Substitutions in a minibinder against a DUF4247 domain-containing protein

The target was a DUF4247 domain-containing protein from Bacillaceae.

Target sequence: MKRYVFLFMFGLLFLSGCGGFGSERGMSGSNLDPESKEQVTENIEGQTYSTIENLLEDNFTLVDVISEGTNETTRIYGTRQFSLDELANLLEQGTNPEEVSDVQNQKQVLIYSDDILTLQMDENEDGLLLIELATTEFVRNHYSPNYFNGFFALWLLDDVLDVDDWAKKRSNRCAGGDCYGGYMNTQKYRSGSAGSFRGFSSRGGGPGVGK

Starting binder sequence: DSPAERARREYLRIRREILRLIRAGRRLAARARRKGRPRRAGDVEEIIRNLKDILPQFRAAFASGNREEVLREGRRLALLGRLQLAQHRRRLNR

Predicted complex (target, then binder):
């Protein structure tokens, strides 16, 4: 009986009070950003990465993952060292994305050959920039078309995702409940997760959220 | 195989994966300390603590009966742990 409450509390702890992957030493800026801003800037400007994934793996801490299969994943990285504009400019200059959207509502989308990258300021933690890297397959099969409203023309999305009338087809599937709205808008993926740097903090003594 | 038997088999697979990750993480942290990287070792040890904290809760949840959601979360948390350790391994090797 209390074990049911404990696991429900386990889920609730992830929902109600998840901090970062902190210890008492903290998952503050030092743990989230193991490389200095200057080193990351230099790495992006001066190094050739074979993929945007390798760049993110070298320079930013992975804080969460969502997967619907081997090639249907999104990886969420976090940093407190860059504003959205700063990092977007660095990535555009250093990685040659195929498309770059305008910024809207503290969100910006960059399209690469096999991945779609979203920069977004976290709603709940000041100064936290989230970097979501989704495989094109994950976007094609699971995203809400509303994710891209105002960022790209529909013909571009059809071309990038290689699906005629992608937005219309996805709208039909979203009506049936298969609809991913992005990391900030998909609480069920986050609610069971302590994978954001706000998750997995020790509930037993850290200066966690809501203490 | 009944649905209950399949669910229990997946539960055991995920539990073994988490235990394997804890062992691999311990080796990675020890290697980081031998290479003079105590901050990296500490970050790896935090991941290990998180994985260890999951195990008793995962067991209790699986016993409670909402098994599909529990297994989905177990798979996700194991995957996250694996990818986080891989990230630290990659950085230690460069």
């Amino acid at each position: 009986m209390k074990r049911y409450v404990f696991l429900f509390m386990f889920g609730l702890l992830f929902l109600s009070g998840c901090g970062g992957f902190g210890s008492e030493r903290g998952m503050s800026g030092s743990n989230l950003d193991p490389e200095s801003k200057e080193q990351v800037t230099e790495n992006i400007e001066g190094q050739t990465y074979s993929t945007i994934e390798n760049l993110l793996e070298d320079n930013f801490t992975l804080v969460d993952v969502i997967s619907e299969g081997t090639n249907e994943t999104t990886r969420i990285y976090g940093t407190r060292q860059f504003s959205l504009d700063e990092l977007a400019n660095l990535l555009e200059q250093g990685t040659n994305p195929e498309e770059v959207s305008d910024v809207q509502n503290q969100k910006q989308v960059l399209i690469y050959s096999d991945d779609i990258l979203t920069l977004q300021m976290d709603e709940n933690e000041d100064g936290l920039l989230l970097i979501e890297l989704a495989t094109t397959e994950f976007v094609r099969n699971h995203y809400s078309p509303n994710y891209f409203n105002g960022f790209f023309a529909l013909w571009l999305l059809d071309d990038v995702l290689d699906v005629d009338d992608w937005a219309k087809k996805r709208s039909n599937r979203c009506a049936g409940g298969d609809c991913y709205g992005g990391y900030m808008n998909t609480q069920k993926y986050r609610s069971g997760s302590a994978g954001s740097f706000r998750g997995f903090s020790s509930r037993g003594g850290g200066p966690g959220v809501g203490k | 195989d009944s649905p209950a038997e399949r669910a229990r088999r997946e539960y055991l697979r995920i539990r073994r994966e988490i235990l394997r990750l804890i062992r691999a993480g311990r080796r990675l942290a020890a290697r980081a300390r031998r290479k003079g990287r105590p901050r990296r070792a500490g970050d790896v040890e935090e991941i290990i603590r998180n994985l260890k904290d999951i195990l008793p809760q995962f067991r209790a949840a699986f016993a409670s009966g909402n098994r599909e959601e529990v297994l989905r979360e177990g798979r996700r948390l194991a995957l996250l742990g694996r990818l986080q350790l891989a990230q630290h391994r990659r950085r230690l090797n460069r």

Every structure and every change in binding described here was computed, not measured.

1. The first candidate carried N50->H and Q57->M in the binder's second helix and L80->Y in its third. Its predicted bond with the target was weaker than that of the starting design, which remained the parent sequence. H50 and M57 both reached target F200. Y80 kept the leucine's contacts and added others, including a hydrogen bond to the backbone of target V63. But the binder shifted, and its L83 left target V65, so the new contacts may have come at the expense of the existing fit.

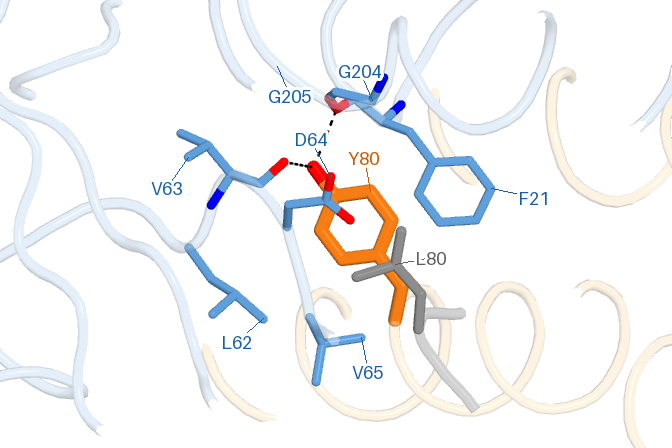
L80->Y beside target F21 and L62 to V65, with the old side chain gray, the new one orange and target residues blue. The close-ups each come from a single predicted structure, whose polar contacts are dashed; a bond that most other predictions lack is treated as absent in the text.

2. Next came Q84->R, Q87->L and R90->T, all in helix 3. All told, this candidate was predicted to bind far more weakly. The two glutamines had hydrogen-bonded to the target backbone, covering E57, F60 and L62, while R90 had paired with target D58. The complex could not be modelled reliably, but leucine's side chain cannot hydrogen-bond and threonine has no charge, so lost polar contacts were a plausible cause.

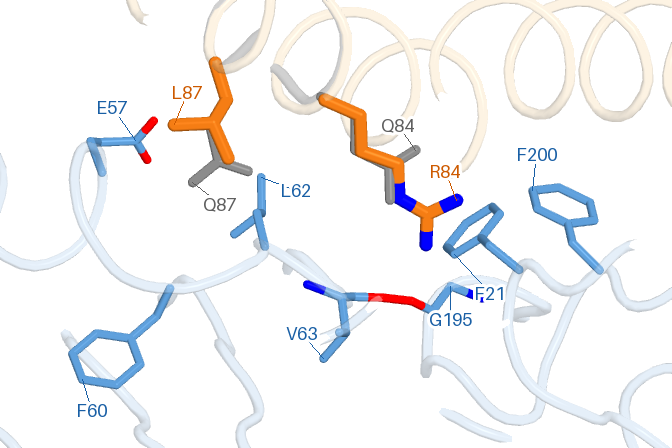
Q87->L and Q84->R, laid onto the parent's pose, near target E57, F60 and L62.

3. Predicted binding after D43->R and I47->V, both in helix 2, was better than that of the parent sequence. D43 had only grazed target N31, whereas R43 rested against target P34. V47 met target F200, where isoleucine had found no regular partner, and binder R90 settled against target D58. Arginine may have suited a target loop with acidic D33 and E35, though neither substitution was tested alone. This candidate became the parent sequence.

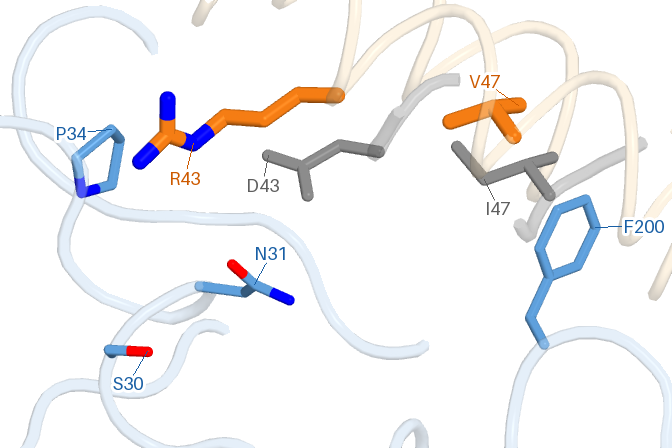
D43->R and I47->V with target N31, P34 and F200.

4. With E46->K in helix 2 and L80->V in helix 3, the modelled bond with the target was much weaker than in the parent sequence. K46 gained a hydrogen bond to the backbone of target G19, but V80 lost the leucine's contact with target L62, and binder L83 slipped off target V65. Valine may have been too short for this hydrophobic patch.

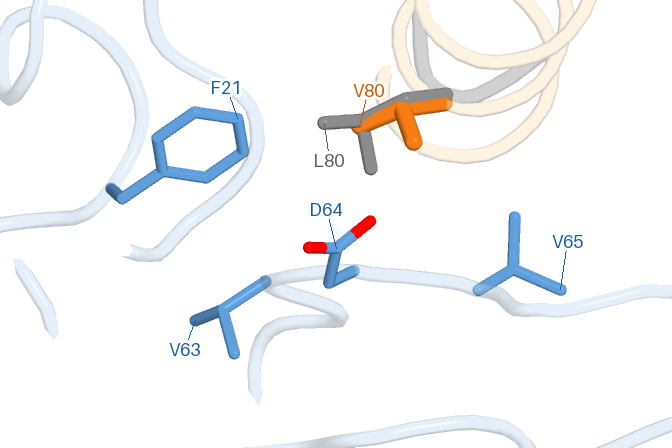
L80->V near target V63, D64 and V65, with the old binder laid onto the new pose.

5. This candidate combined Q57->Y in helix 2 with R76->V and Q87->F in helix 3. Overall, it was expected to bind much more weakly. In the parent, R76 had formed a salt bridge with target D64, and Q87 had bonded to the backbone of target E57, F60 and L62. Neither nonpolar replacement could do that job, which may explain the result, although no trustworthy structure emerged.

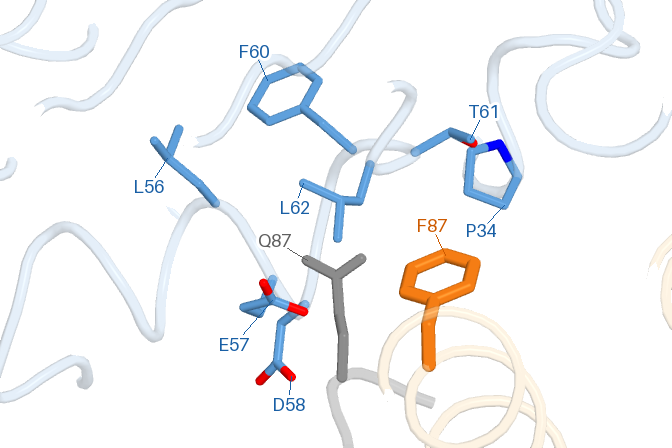
Q87->F beside target E57, F60 and L62.

6. After N50->L in helix 2 and L80->H in helix 3, computed binding was far worse than that of the parent sequence. N50 had merely brushed target F200, while L80 had lain across target L62, D64 and V65. A polar ring probably suited that spot poorly, but the candidate's placement was too uncertain to show its contacts.

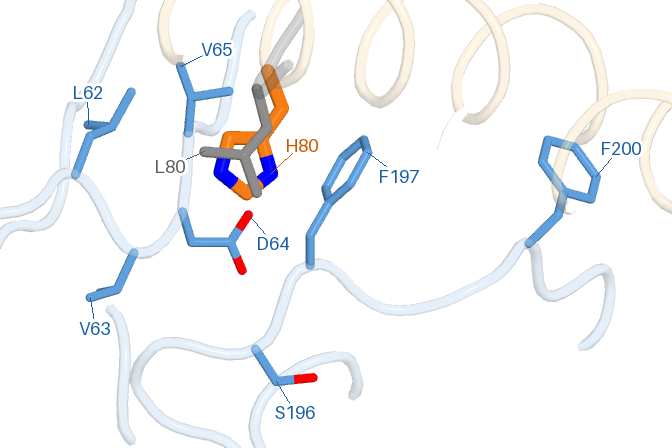
L80->H with target L62, D64 and V65.

7. In the candidate with Q84->N in helix 3 and R94->I at the binder's tail, the predicted bond was much weaker than in the parent sequence. N84 still hydrogen-bonded to the backbone of target L62, but I94 gave up the arginine's salt bridge to target E35 and its contacts with target D58. The missing charge may have mattered, as may the shorter reach at position 84.

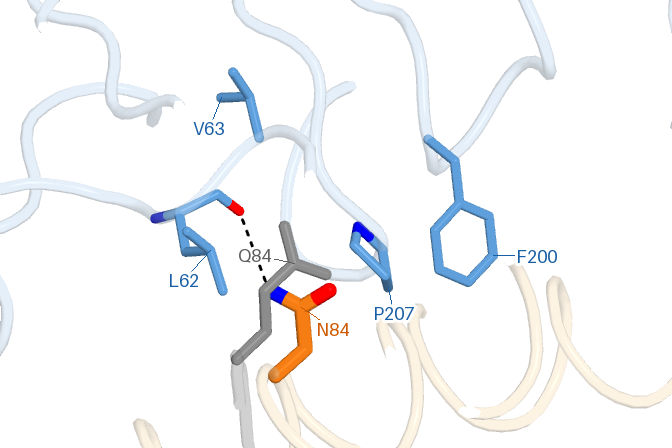
Q84->N next to target L62 and V63.

8. Then came A61->S in helix 2 and L80->I in helix 3. Taken together, they gave far weaker predicted binding. Position 61 had no lasting contact either way. I80 reached target F197 but lost target L62, and, despite gains elsewhere, binder L83 left target V65 and binder R43 left target P34. Isoleucine is leucine's size but branches nearer the backbone, which suggested that shape mattered here.

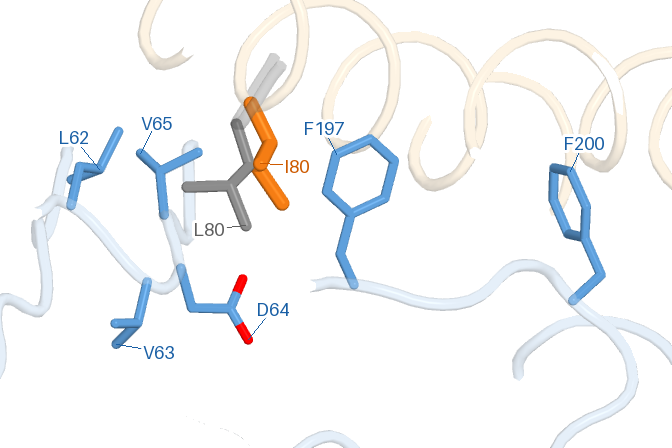
L80->I among target L62, D64, V65 and F197.

9. Modelled binding after E73->M, Q84->W and R90->K, all in helix 3, was much worse than that of the parent sequence. E73 had only skimmed target S196, but Q84 had bonded to the backbone of target L62, and R90 had engaged target N54 and D58. No dependable arrangement was found. A bulky tryptophan in place of the glutamine was one possible cause.

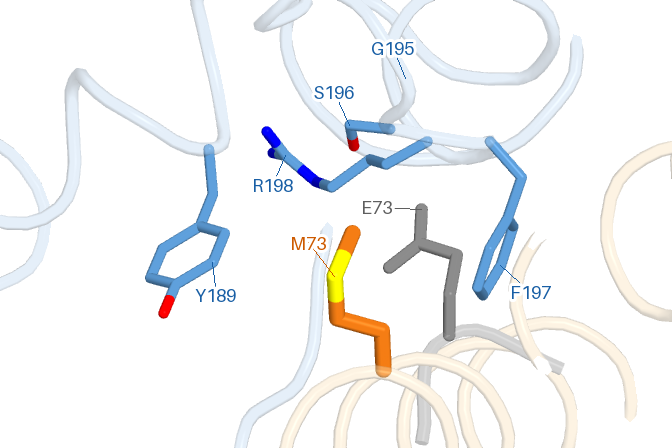
E73->M near target S196, F197 and R198.

10. With V47->I and N50->I in helix 2 and V70->A in helix 3, the computed bond was weaker than in the parent sequence. Position 47 traded target F200 for F21, which I50 also met, and A70 made only glancing contact with target F200. As the binder moved, its R43 lost target P34. The new hydrophobic contacts apparently did not repay the rearrangement.

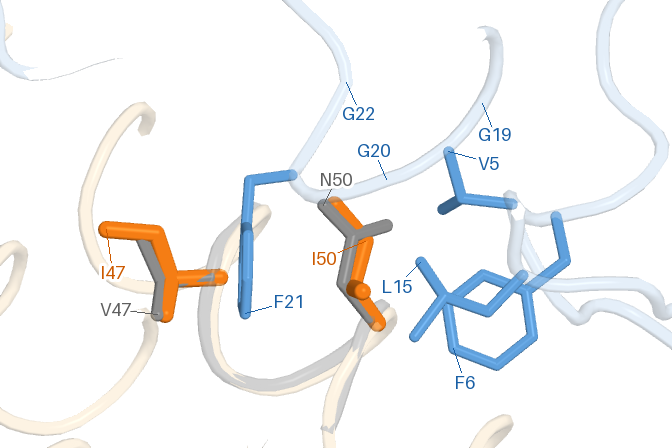
N50->I and V47->I near target G19 to G22, with the old binder laid onto the new pose.

11. The next candidate carried Q57->A in helix 2, K72's predecessor changed by R72->K in helix 3, and R94->K in the tail. All told, it was predicted to bind more strongly. K72 formed a salt bridge with target E68, where arginine had made no stable contact. K94 paired with target D58 instead of E35, and A57 gave up only a faint touch on target R198. The added salt bridge may have helped, but the three substitutions were never separated. All were carried into the new parent sequence.

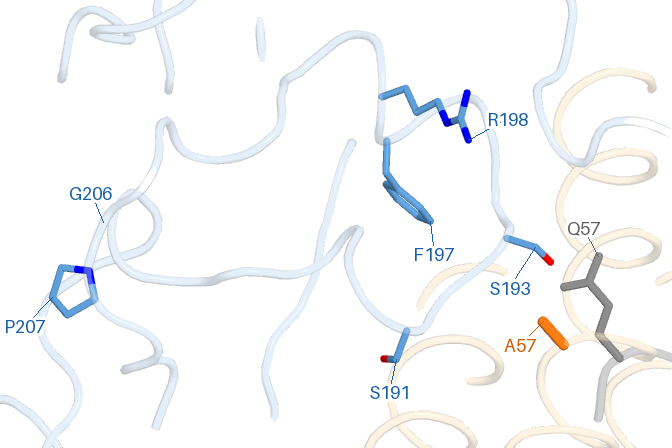
Q57->A with target S193, F197 and R198.

12. Predicted binding after D1->P at the binder's N-terminus, R39->E in helix 2 and E69->A in helix 3 was far worse than that of the parent sequence. None of these positions held a steady contact, before or after. The binder shifted and helix 2 even gained contacts with target F197 and F200, so the contacts did not explain the loss.

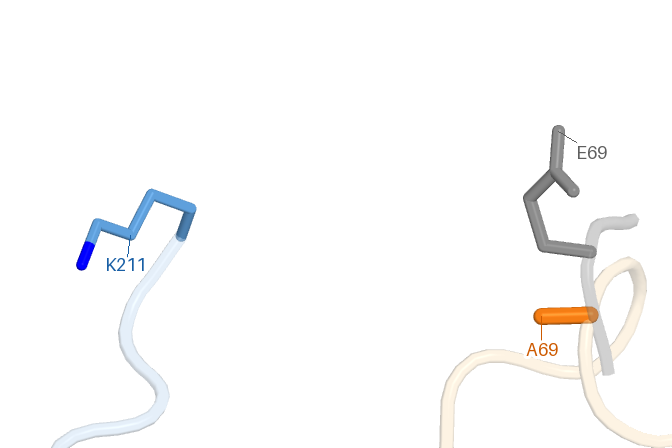
E69->A and target K211.

13. In the candidate with just R39->E and E69->A, the expected bond was weaker than in the parent sequence. Again the binder moved without either position engaging the target, leaving the cause unclear. The drop was smaller than in the previous candidate, which suggested that the proline had carried a cost of its own.

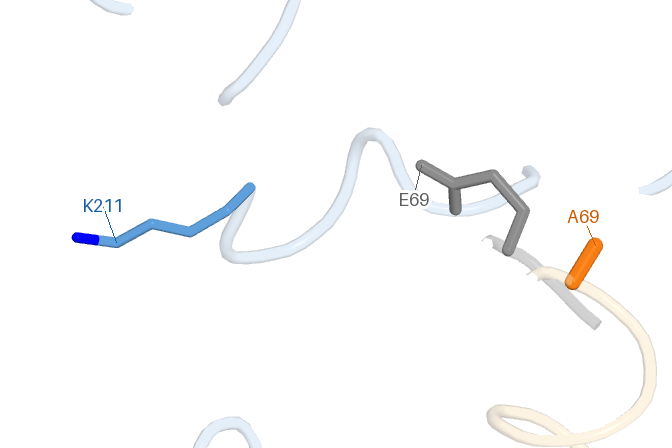
E69->A in this candidate, shown with target K211.

14. Helix 3 then received K72->H, E73->M and R76->V. On balance, this candidate bound more weakly in the prediction. M73 nestled against target S191, S196, F197 and F200, and H72 hydrogen-bonded to the backbone of target S67. However, the salt bridges to target E68 and D64 were gone, and binder L83 lost target V65. This acidic strand seemed to favor positively charged partners.

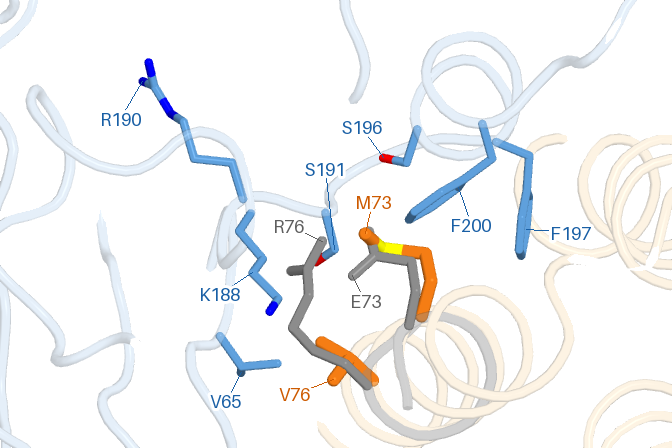
R76->V and E73->M with target V65, S191, F197 and F200.

15. Computed binding after Y11->R, R27->A and R33->E, all in helix 1, was worse than that of the parent sequence. Neither the old nor the new side chains engaged the target. The only change in contacts was that binder E46 met target R25, which offered no clear explanation.

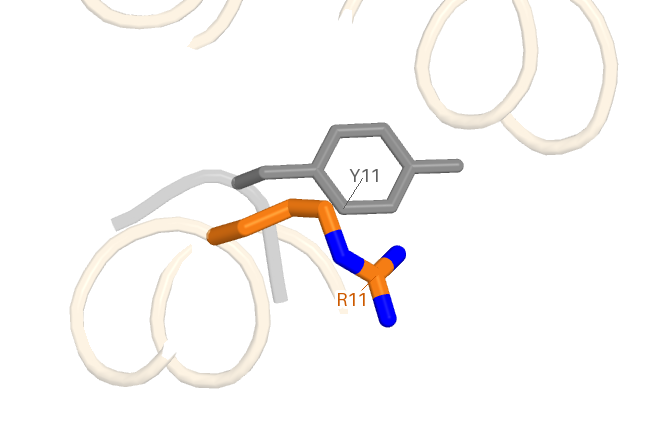
Y11->R, with no target residue close enough to draw.

16. With D53->S and A57->N in helix 2 and Q84->E in helix 3, the predicted bond was much weaker than in the parent sequence. Positions 53 and 57 had little or no contact either way. E84 lost the hydrogen bond to the backbone of target L62, perhaps because glutamate lacks glutamine's amide donor. The shift also brought binder R76 near target K188, a like charge.

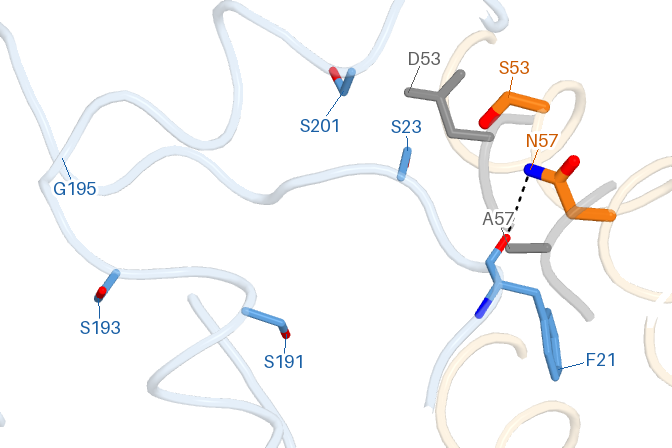
A57->N and D53->S near target F21, S23 and S193.

17. Another candidate joined R43->K and N50->L in helix 2 with L79->Y in helix 3. In sum, it was modelled as binding far more weakly. K43 scarcely reached target P34, on which arginine had rested, and L50 only brushed target F200. Y79 kept target V65 and added S67. The looser hold on the loop or the tyrosine's bulk may have been responsible.

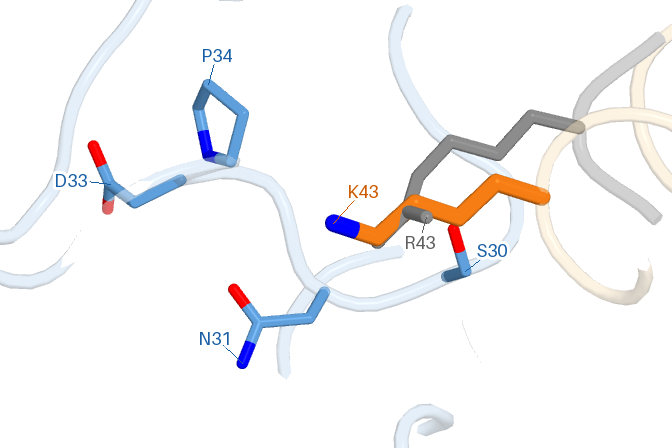
R43->K beside target N31, D33 and P34.

18. Expected binding after N50->T and D53->A in helix 2 and L83->S in helix 3 was much worse than that of the parent sequence. L83 had sat against target L62, V65 and R75, and the small, polar serine kept almost none of that. Binder R76 also lost target V65, and binder L80 lost target L62. T50 gained target F21 and F197, apparently too little to offset a hollowed hydrophobic patch.

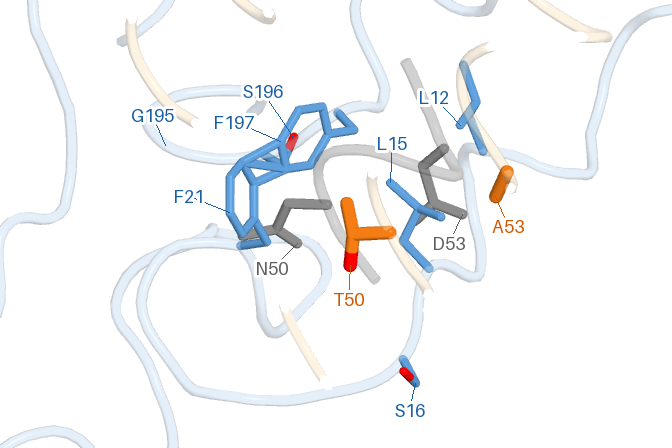
N50->T and D53->A with target F21, S196 and F197.

The best design overall was candidate 11, which carried D43->R, I47->V, Q57->A, R72->K and R94->K. It was predicted to bind far better than the start, with a confidently modelled interface.

Final binder sequence: DSPAERARREYLRIRREILRLIRAGRRLAARARRKGRPRRAGRVEEVIRNLKDILPAFRAAFASGNREEVLKEGRRLALLGRLQLAQHRRRLNK

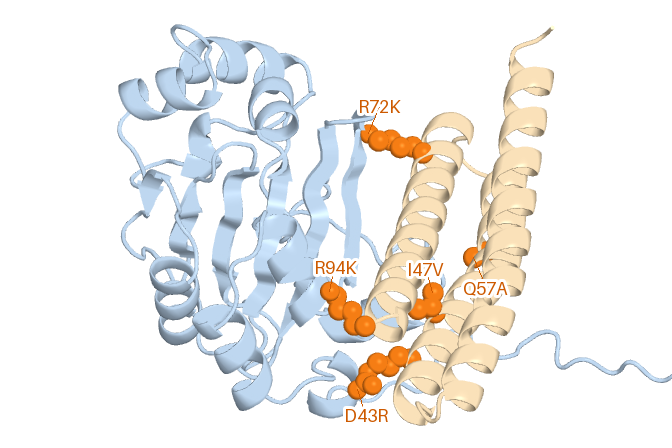
The final complex, with the target pale blue, the binder pale orange and the side chains that differ from the start as orange spheres.

So what did this target want? The predictions favored an interface carried by binder helix 3, with leucines at 79, 80 and 83 covering the target strand around L62 and V65, and L77 against target G192 and F197. They favored glutamines at binder 84 and 87, hydrogen-bonding to the target backbone. Around these they favored positive side chains: binder K72 for target E68, R76 for target D64, R90 and K94 for target D58, and R43 against the target loop at P34.

The predictions disfavored candidates that put an aromatic or beta-branched residue at binder 80, shrank L83, replaced either glutamine or removed those positive charges. Extra hydrophobic contacts with target F21, F197 or F200 did not rescue such candidates, and even positions outside the interface were not free to change. Since the substitutions came in groups, these patterns were firmer than the verdict on any single residue.